Mutating a minibinder against a DUF6273 protein

The starting design is a 67-residue minibinder that lays its strands across strands and loops of its target, a DUF6273 domain-containing protein from Succinimonas sp.

Target: MAVSDIKECAYSSEAEAELFGYREGTYVELGRYYQESPREKSPVSWLVLKRLPGKALLLSRDVLDCHMVADGSAYWIHSDIRSWLNSAFSQEMFIEEERKRMCYTALDYNGNPEYENSGGRICRNRVFLLNYREIMEYLPRPESRKCQPTPYARLKGVQVSADESFGGKGYCWWWLRNVGADYCHAMFVDAYGFPDTAGSPGDARSLGVRPALWLKTRD

Starting design: MELINFGSTRYLLIEVDSEEEIEKALEEGVKEAEELLKDPEVLSVSILIKIKGEEEIIRKRVLKKRR

Predicted starting complex, target first:
Amino acid sequence: MAVSDIKECAYSSEAEAELFGYREGTYVELGRYYQESPREKSPVSWLVLKRLPGKALLLSRDVLDCHMVADGSAYWIHSDIRSWLNSAFSQEMFIEEERKRMCYTALDYNGNPEYENSGGRICRNRVFLLNYREIMEYLPRPESRKCQPTPYARLKGVQVSADESFGGKGYCWWWLRNVGADYCHAMFVDAYGFPDTAGSPGDARSLGVRPALWLKTRD
Amino acid sequence: MELINFGSTRYLLIEVDSEEEIEKALEEGVKEAEELLKDPEVLSVSILIKIKGEEEIIRKRVLKKRR
Repeated sequence: MAVSDIKECAYSSEAEAELFGYREGTYVELGRYYQESPREKSPVSWLVLKRLPGKALLLSRDVLDCHMVADGSAYWIHSDIRSWLNSAFSQEMFIEEERKRMCYTALDYNGNPEYENSGGRICRNRVFLLNYREIMEYLPRPESRKCQPTPYARLKGVQVSADESFGGKGYCWWWLRNVGADYCHAMFVDAYGFPDTAGSPGDARSLGVRPALWLKTRD
Repeated sequence: MELINFGSTRYLLIEVDSEEEIEKALEEGVKEAEELLKDPEVLSVSILIKIKGEEEIIRKRVLKKRR
């Protein structure tokens, strides 16, 4: 039966996954990066967060690297991390064929849920960080948001909680694309799975990078 | 009461023996958080409370630096 016939009859993420893969809640491989070693790359694992017709939202399983948001404005459109994710980072991790499968995504909702800040103008990127609304919708429980850094990310400076009794041990802090309390702070998810709306200075070098992207699934 | 330092954020981790102790522990945590916020390098303090022997954090309170 033709793909067009299925498209007309079924709009569920289950139908898309049956035909084209990338089922929500499963892991897939895409790209290669330094993980266990700073000298050799290995396949990167991604959680399928959301399935839509023709595309899937992927979030890296682990925190993969360490990078500041900005030395200055932490608005996403002006940030060093946005530029780096879509230049050096992307070139290091992916081959051109893989990058061509990535959607250019309009990145909205960069503002703050508690502070009066719009988060600046919307821009389009292939590789990005999740925002507050995405983590609350797709990772609704604190346990779902907790994330470990790779050995490489830890070498690059990602701080890890040593807490024995509150379930933080081995987990780290990782950036969101939302601005924090002011224009030079950015939001993050802490080692206990909670978003921090005041955020951290954008030039902090102890928070990890957990990249996200929309991948085209029908090609 | 355990203190975790992370950048401009401090985490106060408090275990209590029972639900009856939560409000008292929170009040003590708030006092400690207010002291921590006197440090200009501290922007916020997150108070996390759980009951000893349980995994779930049952109370979270965030204090932020005054304007």

Binder F6 and Y11 sit against target W173, while binder L13 and L48 meet target F166 and Y192. All structures and effects here come from comparing computed interfaces, not from measurement. Each trial mutates the best design so far, initially the starting design.

1. Q: Binder E15 rests on target F166, and binder L43 on target H185. What follows from E to H at position 15 and L to E at position 43? A: Binding is expected to stay about the same, and neither mutation is kept. H15 still meets F166 and E43 hydrogen-bonds to H185, perhaps an even trade for the leucine's packing.

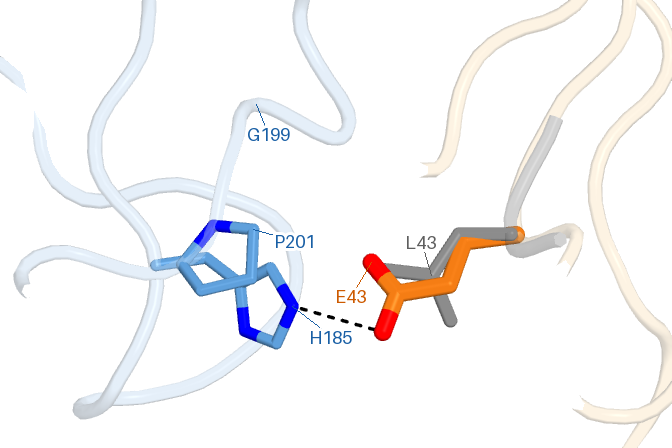
L to E at position 43, with the old side chain gray, the new one orange, and target H185, G199 and P201 blue. The close-ups each come from a single predicted structure, whose polar contacts are dashed; only those that persist from model to model count as bonds in the text.

2. Q: Binder Y11 hydrogen-bonds to target W173 and D190, while binder L48 lies against target F166, Y192 and F194. What about Y to A at position 11 with L to I at position 48? A: This is expected to be a far weaker binder, with no reliable placement on the target. Losing the tyrosine's ring and hydroxyl is a likely cause, though I48 may contribute.

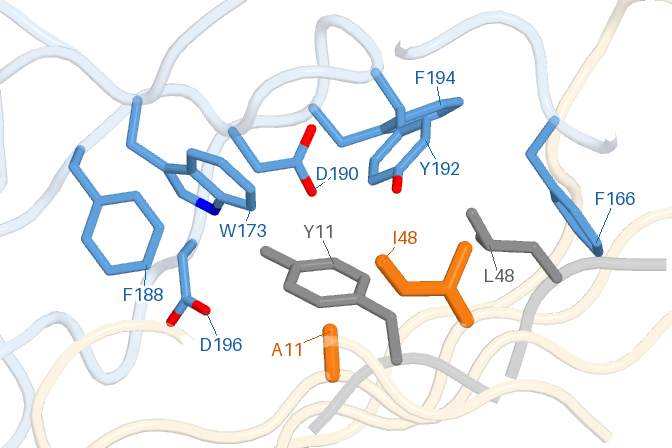
Y to A at position 11 and L to I at position 48, near target F166, W173, D190 and Y192.

3. Q: Binder F6 nestles among target Q159, W173, S206 and L207, and binder E15 touches target F166. How does F to Y at position 6 fare with E to A at position 15? A: A weaker binder is expected. Y6 adds hydrogen bonds to S206 and L207, but A15 hardly reaches F166. The lost packing, or the cost of burying a hydroxyl, may outweigh the new bonds.

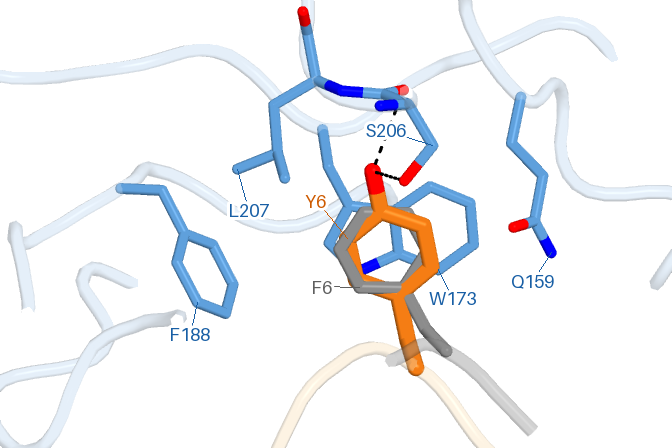
F to Y at position 6, near target Q159, W173, S206 and L207.

4. Q: Binder E15 and K50 both touch target F166, and K50 hydrogen-bonds to the backbone of target S165. What comes of E to V at position 15 and K to E at position 50? A: Predicted binding is essentially unchanged, so the starting design stays. Both new residues meet F166. The S165 bond disappears, possibly offset by one from binder S8 to target H185.

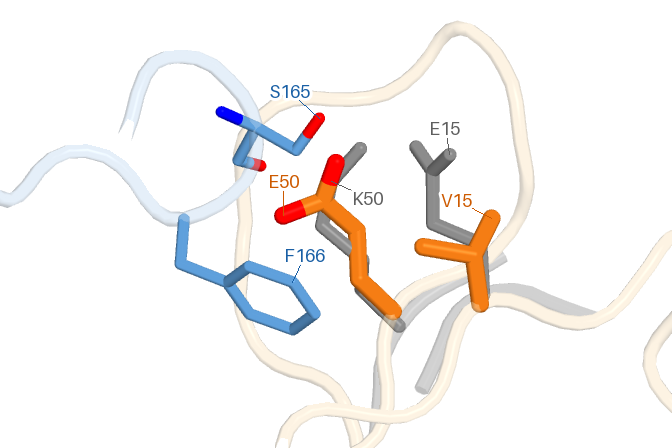
K to E at position 50 and E to V at position 15, beside target S165 and F166.

5. Q: Binder I4 grazes target Y192, and binder L13 contacts target D163, F166 and Y192. What happens with I to P at position 4 and L to V at position 13? A: The result is expected to be a much weaker binder, and its position is uncertain. Proline lacks a backbone NH and may disrupt the first strand, while valine has less reach than leucine.

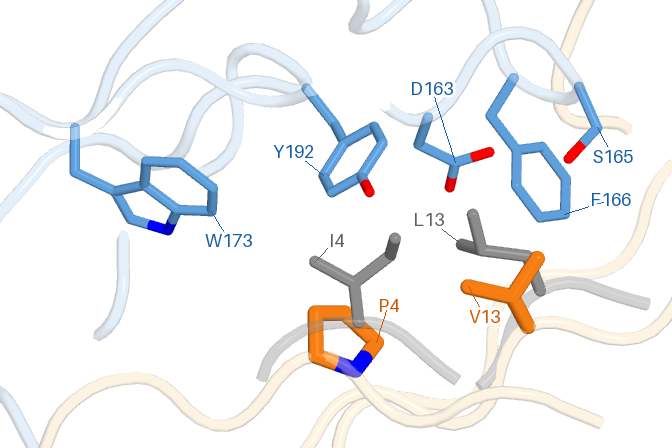
L to V at position 13 and I to P at position 4, near target D163, F166 and Y192.

6. Q: Binder L43, in a loop, leans on target H185, while binder R61 has no lasting partner. What do L to I at position 43 and R to Q at position 61 bring? A: This is expected to be a stronger binder and becomes the best design so far. I43 touches target P201 as well as H185, and binder K60 gains a hydrogen bond to the backbone of target P195. Isoleucine's branching may fit better, but either mutation could be responsible.

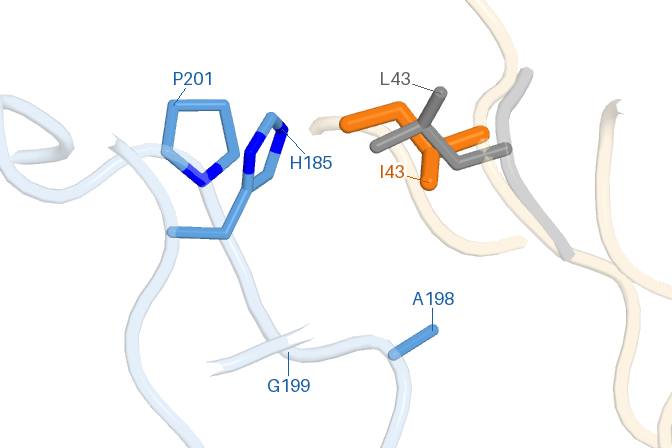
L to I at position 43, beside target H185 and P201.

7. Q: Binder F6 sits by target W173 and L207, and binder L13 by target D163 and F166. How about F to V at position 6 with L to M at position 13? A: A far weaker binder is expected, and no dependable arrangement emerges. Valine probably cannot fill the ring's space, although methionine's effect is not separated.

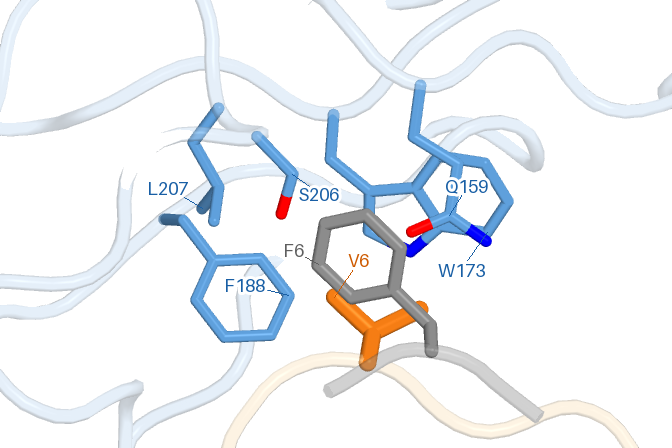
F to V at position 6, near target W173, F188 and L207.

8. Q: Binder L13 contacts target D163 and F166, while binder K60 touches target F194 and bonds to target P195. What follows from L to F at position 13 and K to N at position 60? A: The variant is expected to be a weaker binder. F13 exchanges D163 for target Y192, and N60 keeps F194 but loses the backbone bond. Asparagine may be too short, or the ring too bulky.

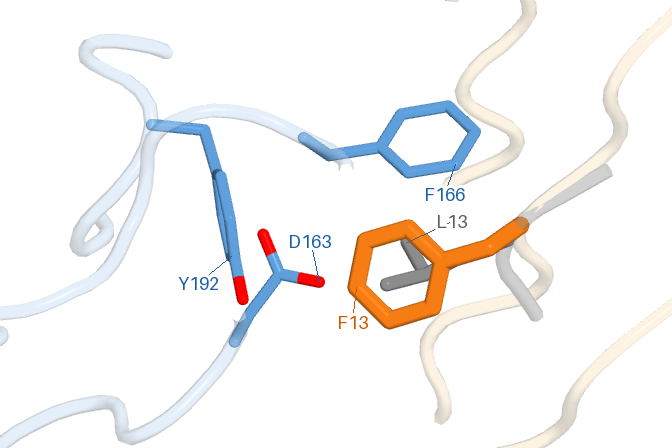
L to F at position 13, beside target D163, F166 and Y192.

9. Q: Binder L13 and K50 both meet target F166, with K50 also bonded to target S165. What results from L to V at position 13 and K to L at position 50? A: Expect a weaker binder. V13 touches target Y192 instead, L50 finds no stable partner, and binder E15 and L48 also leave F166. Uncovering that ring plausibly costs more than new contacts elsewhere repay.

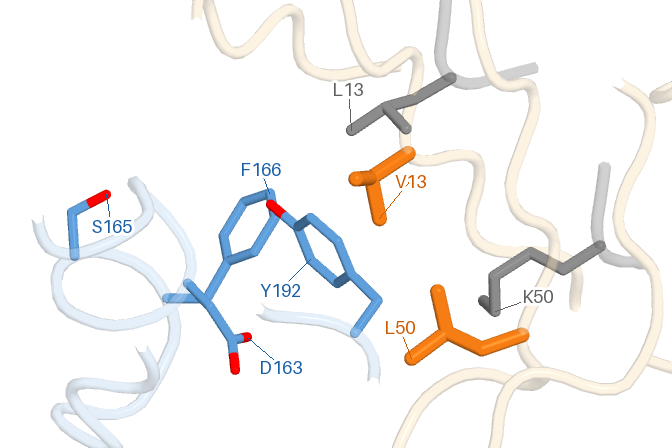
L to V at position 13 and K to L at position 50, near target S165, F166 and Y192.

10. Q: Binder Y11 bonds to target W173 and D190, and binder K64 forms a salt bridge with target E114. What about Y to E at position 11 with K to Q at position 64? A: The pair is expected to give a much weaker binder, which cannot be placed with confidence. Glutamate would put negative charge beside D190 and remove aromatic packing, while glutamine cannot keep the salt bridge.

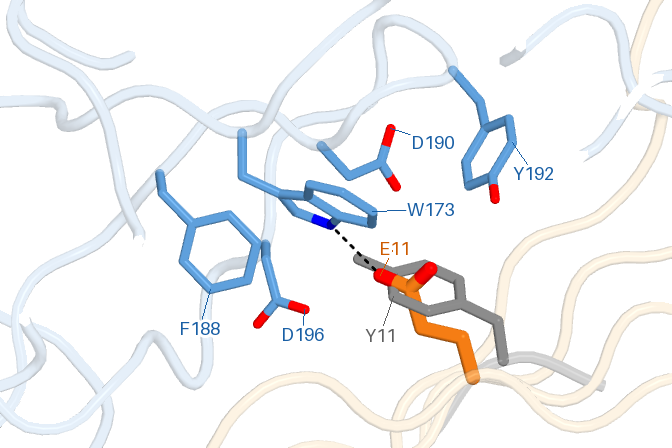
Y to E at position 11, near target W173, D190 and Y192.

11. Q: Binder S8 brushes target P201, and binder Y11 bonds to target W173 and D190. How do S to N at position 8 and Y to F at position 11 fare? A: A far weaker binder is expected, without a trustworthy bound structure. Phenylalanine keeps the ring, which suggests that the tyrosine's hydroxyl matters, though N8 could also disturb its loop.

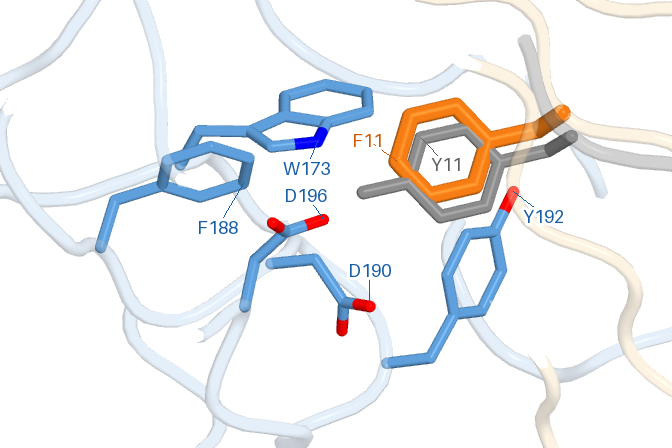
Y to F at position 11, near target W173, D190 and Y192.

12. Q: Binder N5 makes a backbone hydrogen bond to target Q159, while binder G7, in a loop, has no regular contact. What comes of N to K at position 5 and G to L at position 7? A: This is expected to be a stronger binder, and both mutations carry forward. K5 only grazes Q159, and L7 skims target S200, A204, S206 and L207. These light contacts do not readily explain the gain, though replacing glycine might steady the loop.

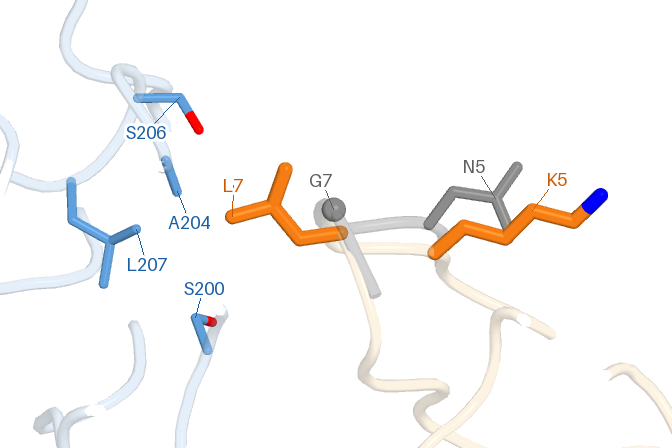
G to L at position 7 and N to K at position 5, with target S200, A204, S206 and L207.

13. Q: Binder T9 lightly touches target F188, D196 and G199, and binder E15 rests on target F166. What happens with T to V at position 9 and E to L at position 15? A: The design is expected to be a weaker binder. V9 brushes F188 and D196, and L15 still meets F166. The contacts explain little, but losing threonine's hydroxyl near D196 may hurt.

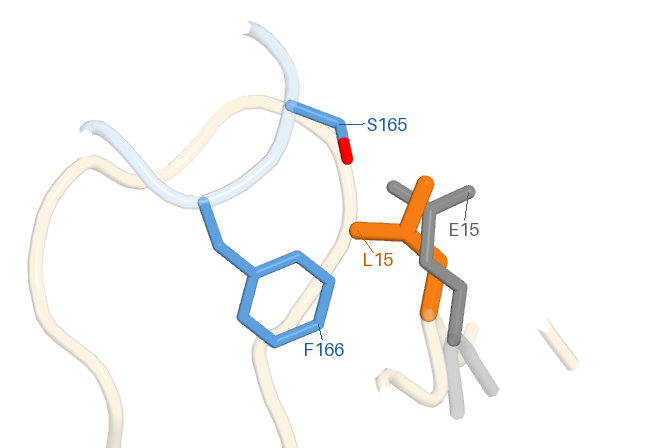
E to L at position 15, beside target S165 and F166.

14. Q: Binder L7 skims the target loop around S206, and binder T9 grazes target F188, D196 and G199. What do L to Y at position 7 and T to R at position 9 bring? A: A comparable binder is expected, and neither is kept. Y7 hydrogen-bonds to S206, and R9 forms a salt bridge with D196. Losses elsewhere, including binder I43's contact with target H185, may cancel those gains.

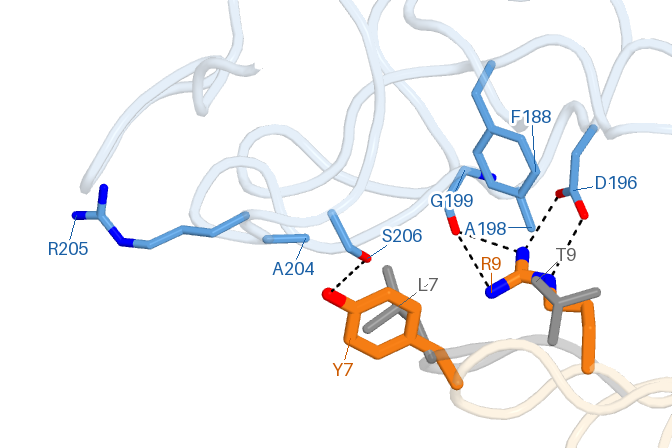
L to Y at position 7 and T to R at position 9, near target F188, D196 and S206.

15. Q: Binder T9 brushes target F188 and D196, and binder S44 just reaches target D196 and A198. How about T to I at position 9 with S to Y at position 44? A: This is expected to be a weaker binder. I9 presses on F188 and Y44 hydrogen-bonds to D196, but binder Y11 loses its bond to target D190. The added bulk may shift the binder off more valuable contacts.

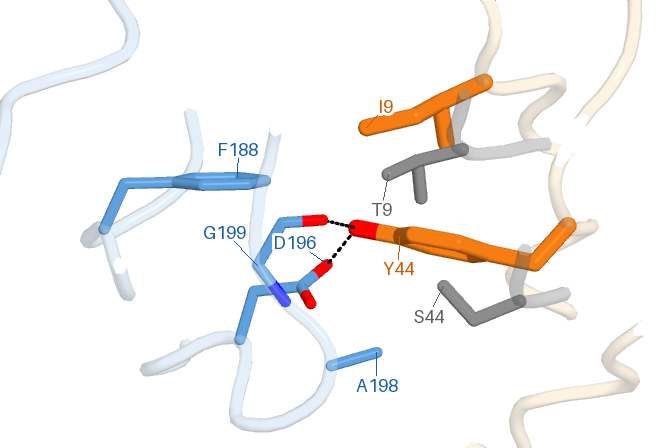
S to Y at position 44 and T to I at position 9, near target F188, D196 and A198.

16. Q: Binder F6 contacts target Q159, W173 and L207, while binder K64 meets target E114, Y115, T197 and A198. What follows from F to V at position 6 and K to S at position 64? A: A much weaker binder is expected. V6 retains only W173, and S64 only hydrogen-bonds to Y115. Together with trial 7, this points toward a need for the ring at position 6, though neither trial isolates it.

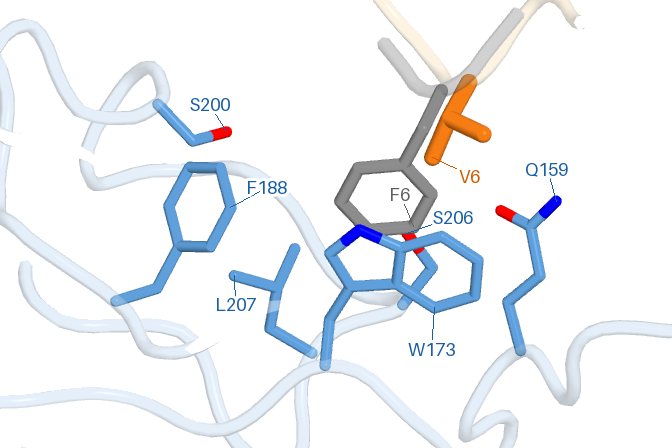
F to V at position 6, near target Q159, W173 and L207.

17. Q: Binder E15 lies on target F166, which binder I49 only grazes. What results from E to L at position 15 and I to V at position 49? A: This is expected to be a far stronger binder and becomes the best design so far. Both positions keep similar contacts. Binder S44 gains a hydrogen bond to target D196, binder I43 and R59 reach target A198 and F194 respectively, and binder K64 loses its salt bridge. Leucine should suit an aromatic face, yet it also featured in the setback of trial 13. The gain may therefore depend on V49, or V9 may have masked it earlier.

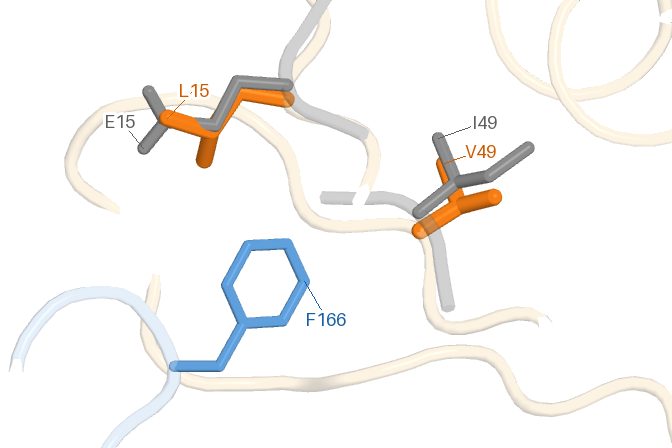
E to L at position 15 and I to V at position 49, beside target F166.

18. Q: Binder I57 rests on target F166 and F194, and binder Q61 hydrogen-bonds to target D196 and T197. How do I to Y at position 57 and Q to D at position 61 fare? A: The variant is expected to be a weaker binder. Y57 keeps both aromatic partners, but D61 loses its hold, probably because aspartate is shorter and repelled by D196.

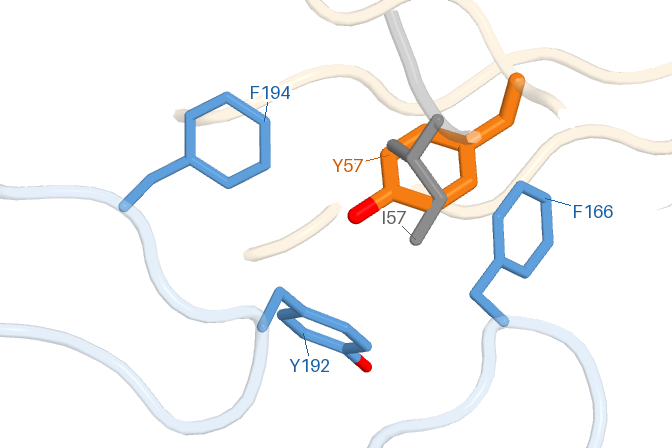
I to Y at position 57, near target F166, Y192 and F194.

The best design overall comes from trial 17 and carries K5, L7, L15, I43, V49 and Q61. Its interface is confidently predicted, and it is expected to be a far stronger binder than the start.

Final design: MELIKFLSTRYLLILVDSEEEIEKALEEGVKEAEELLKDPEVISVSILVKIKGEEEIIRKQVLKKRR

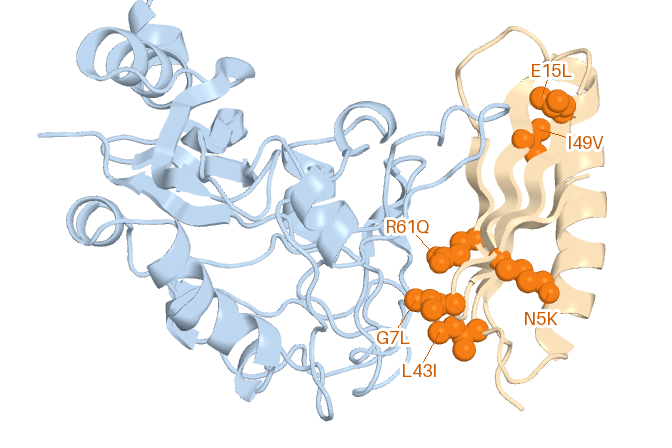
The whole final complex, with the target pale blue, the binder pale orange and side chains that differ from the start as orange spheres.

What does this target want? Because mutations come in pairs, preferences at single positions are inferences. The predictions favor two aromatic anchors on the binder: phenylalanine at position 6, against target W173 and L207, and tyrosine at position 11, hydrogen-bonded to target W173 and D190. They also favor covering the target's F166, Y192 and F194 patch with aliphatic side chains, here binder L13, L15, L48 and I57, helped by K50. Isoleucine at position 43 suits target H185, and the binder's neutral polar T9, S44 and Q61 suit the region around target D196. Binder K5, L7 and V49 accompany predicted gains despite little direct contact.

The predictions argue against shrinking either anchor, removing the hydroxyl at position 11, putting proline in the first strand, uncovering target F166, or placing acidic residues beside target D190 and D196. Extra hydrogen bonds bring no predicted benefit in the trials where established packing is lost along the way to making them at positions 6, 7, 9 or 44 with larger side chains.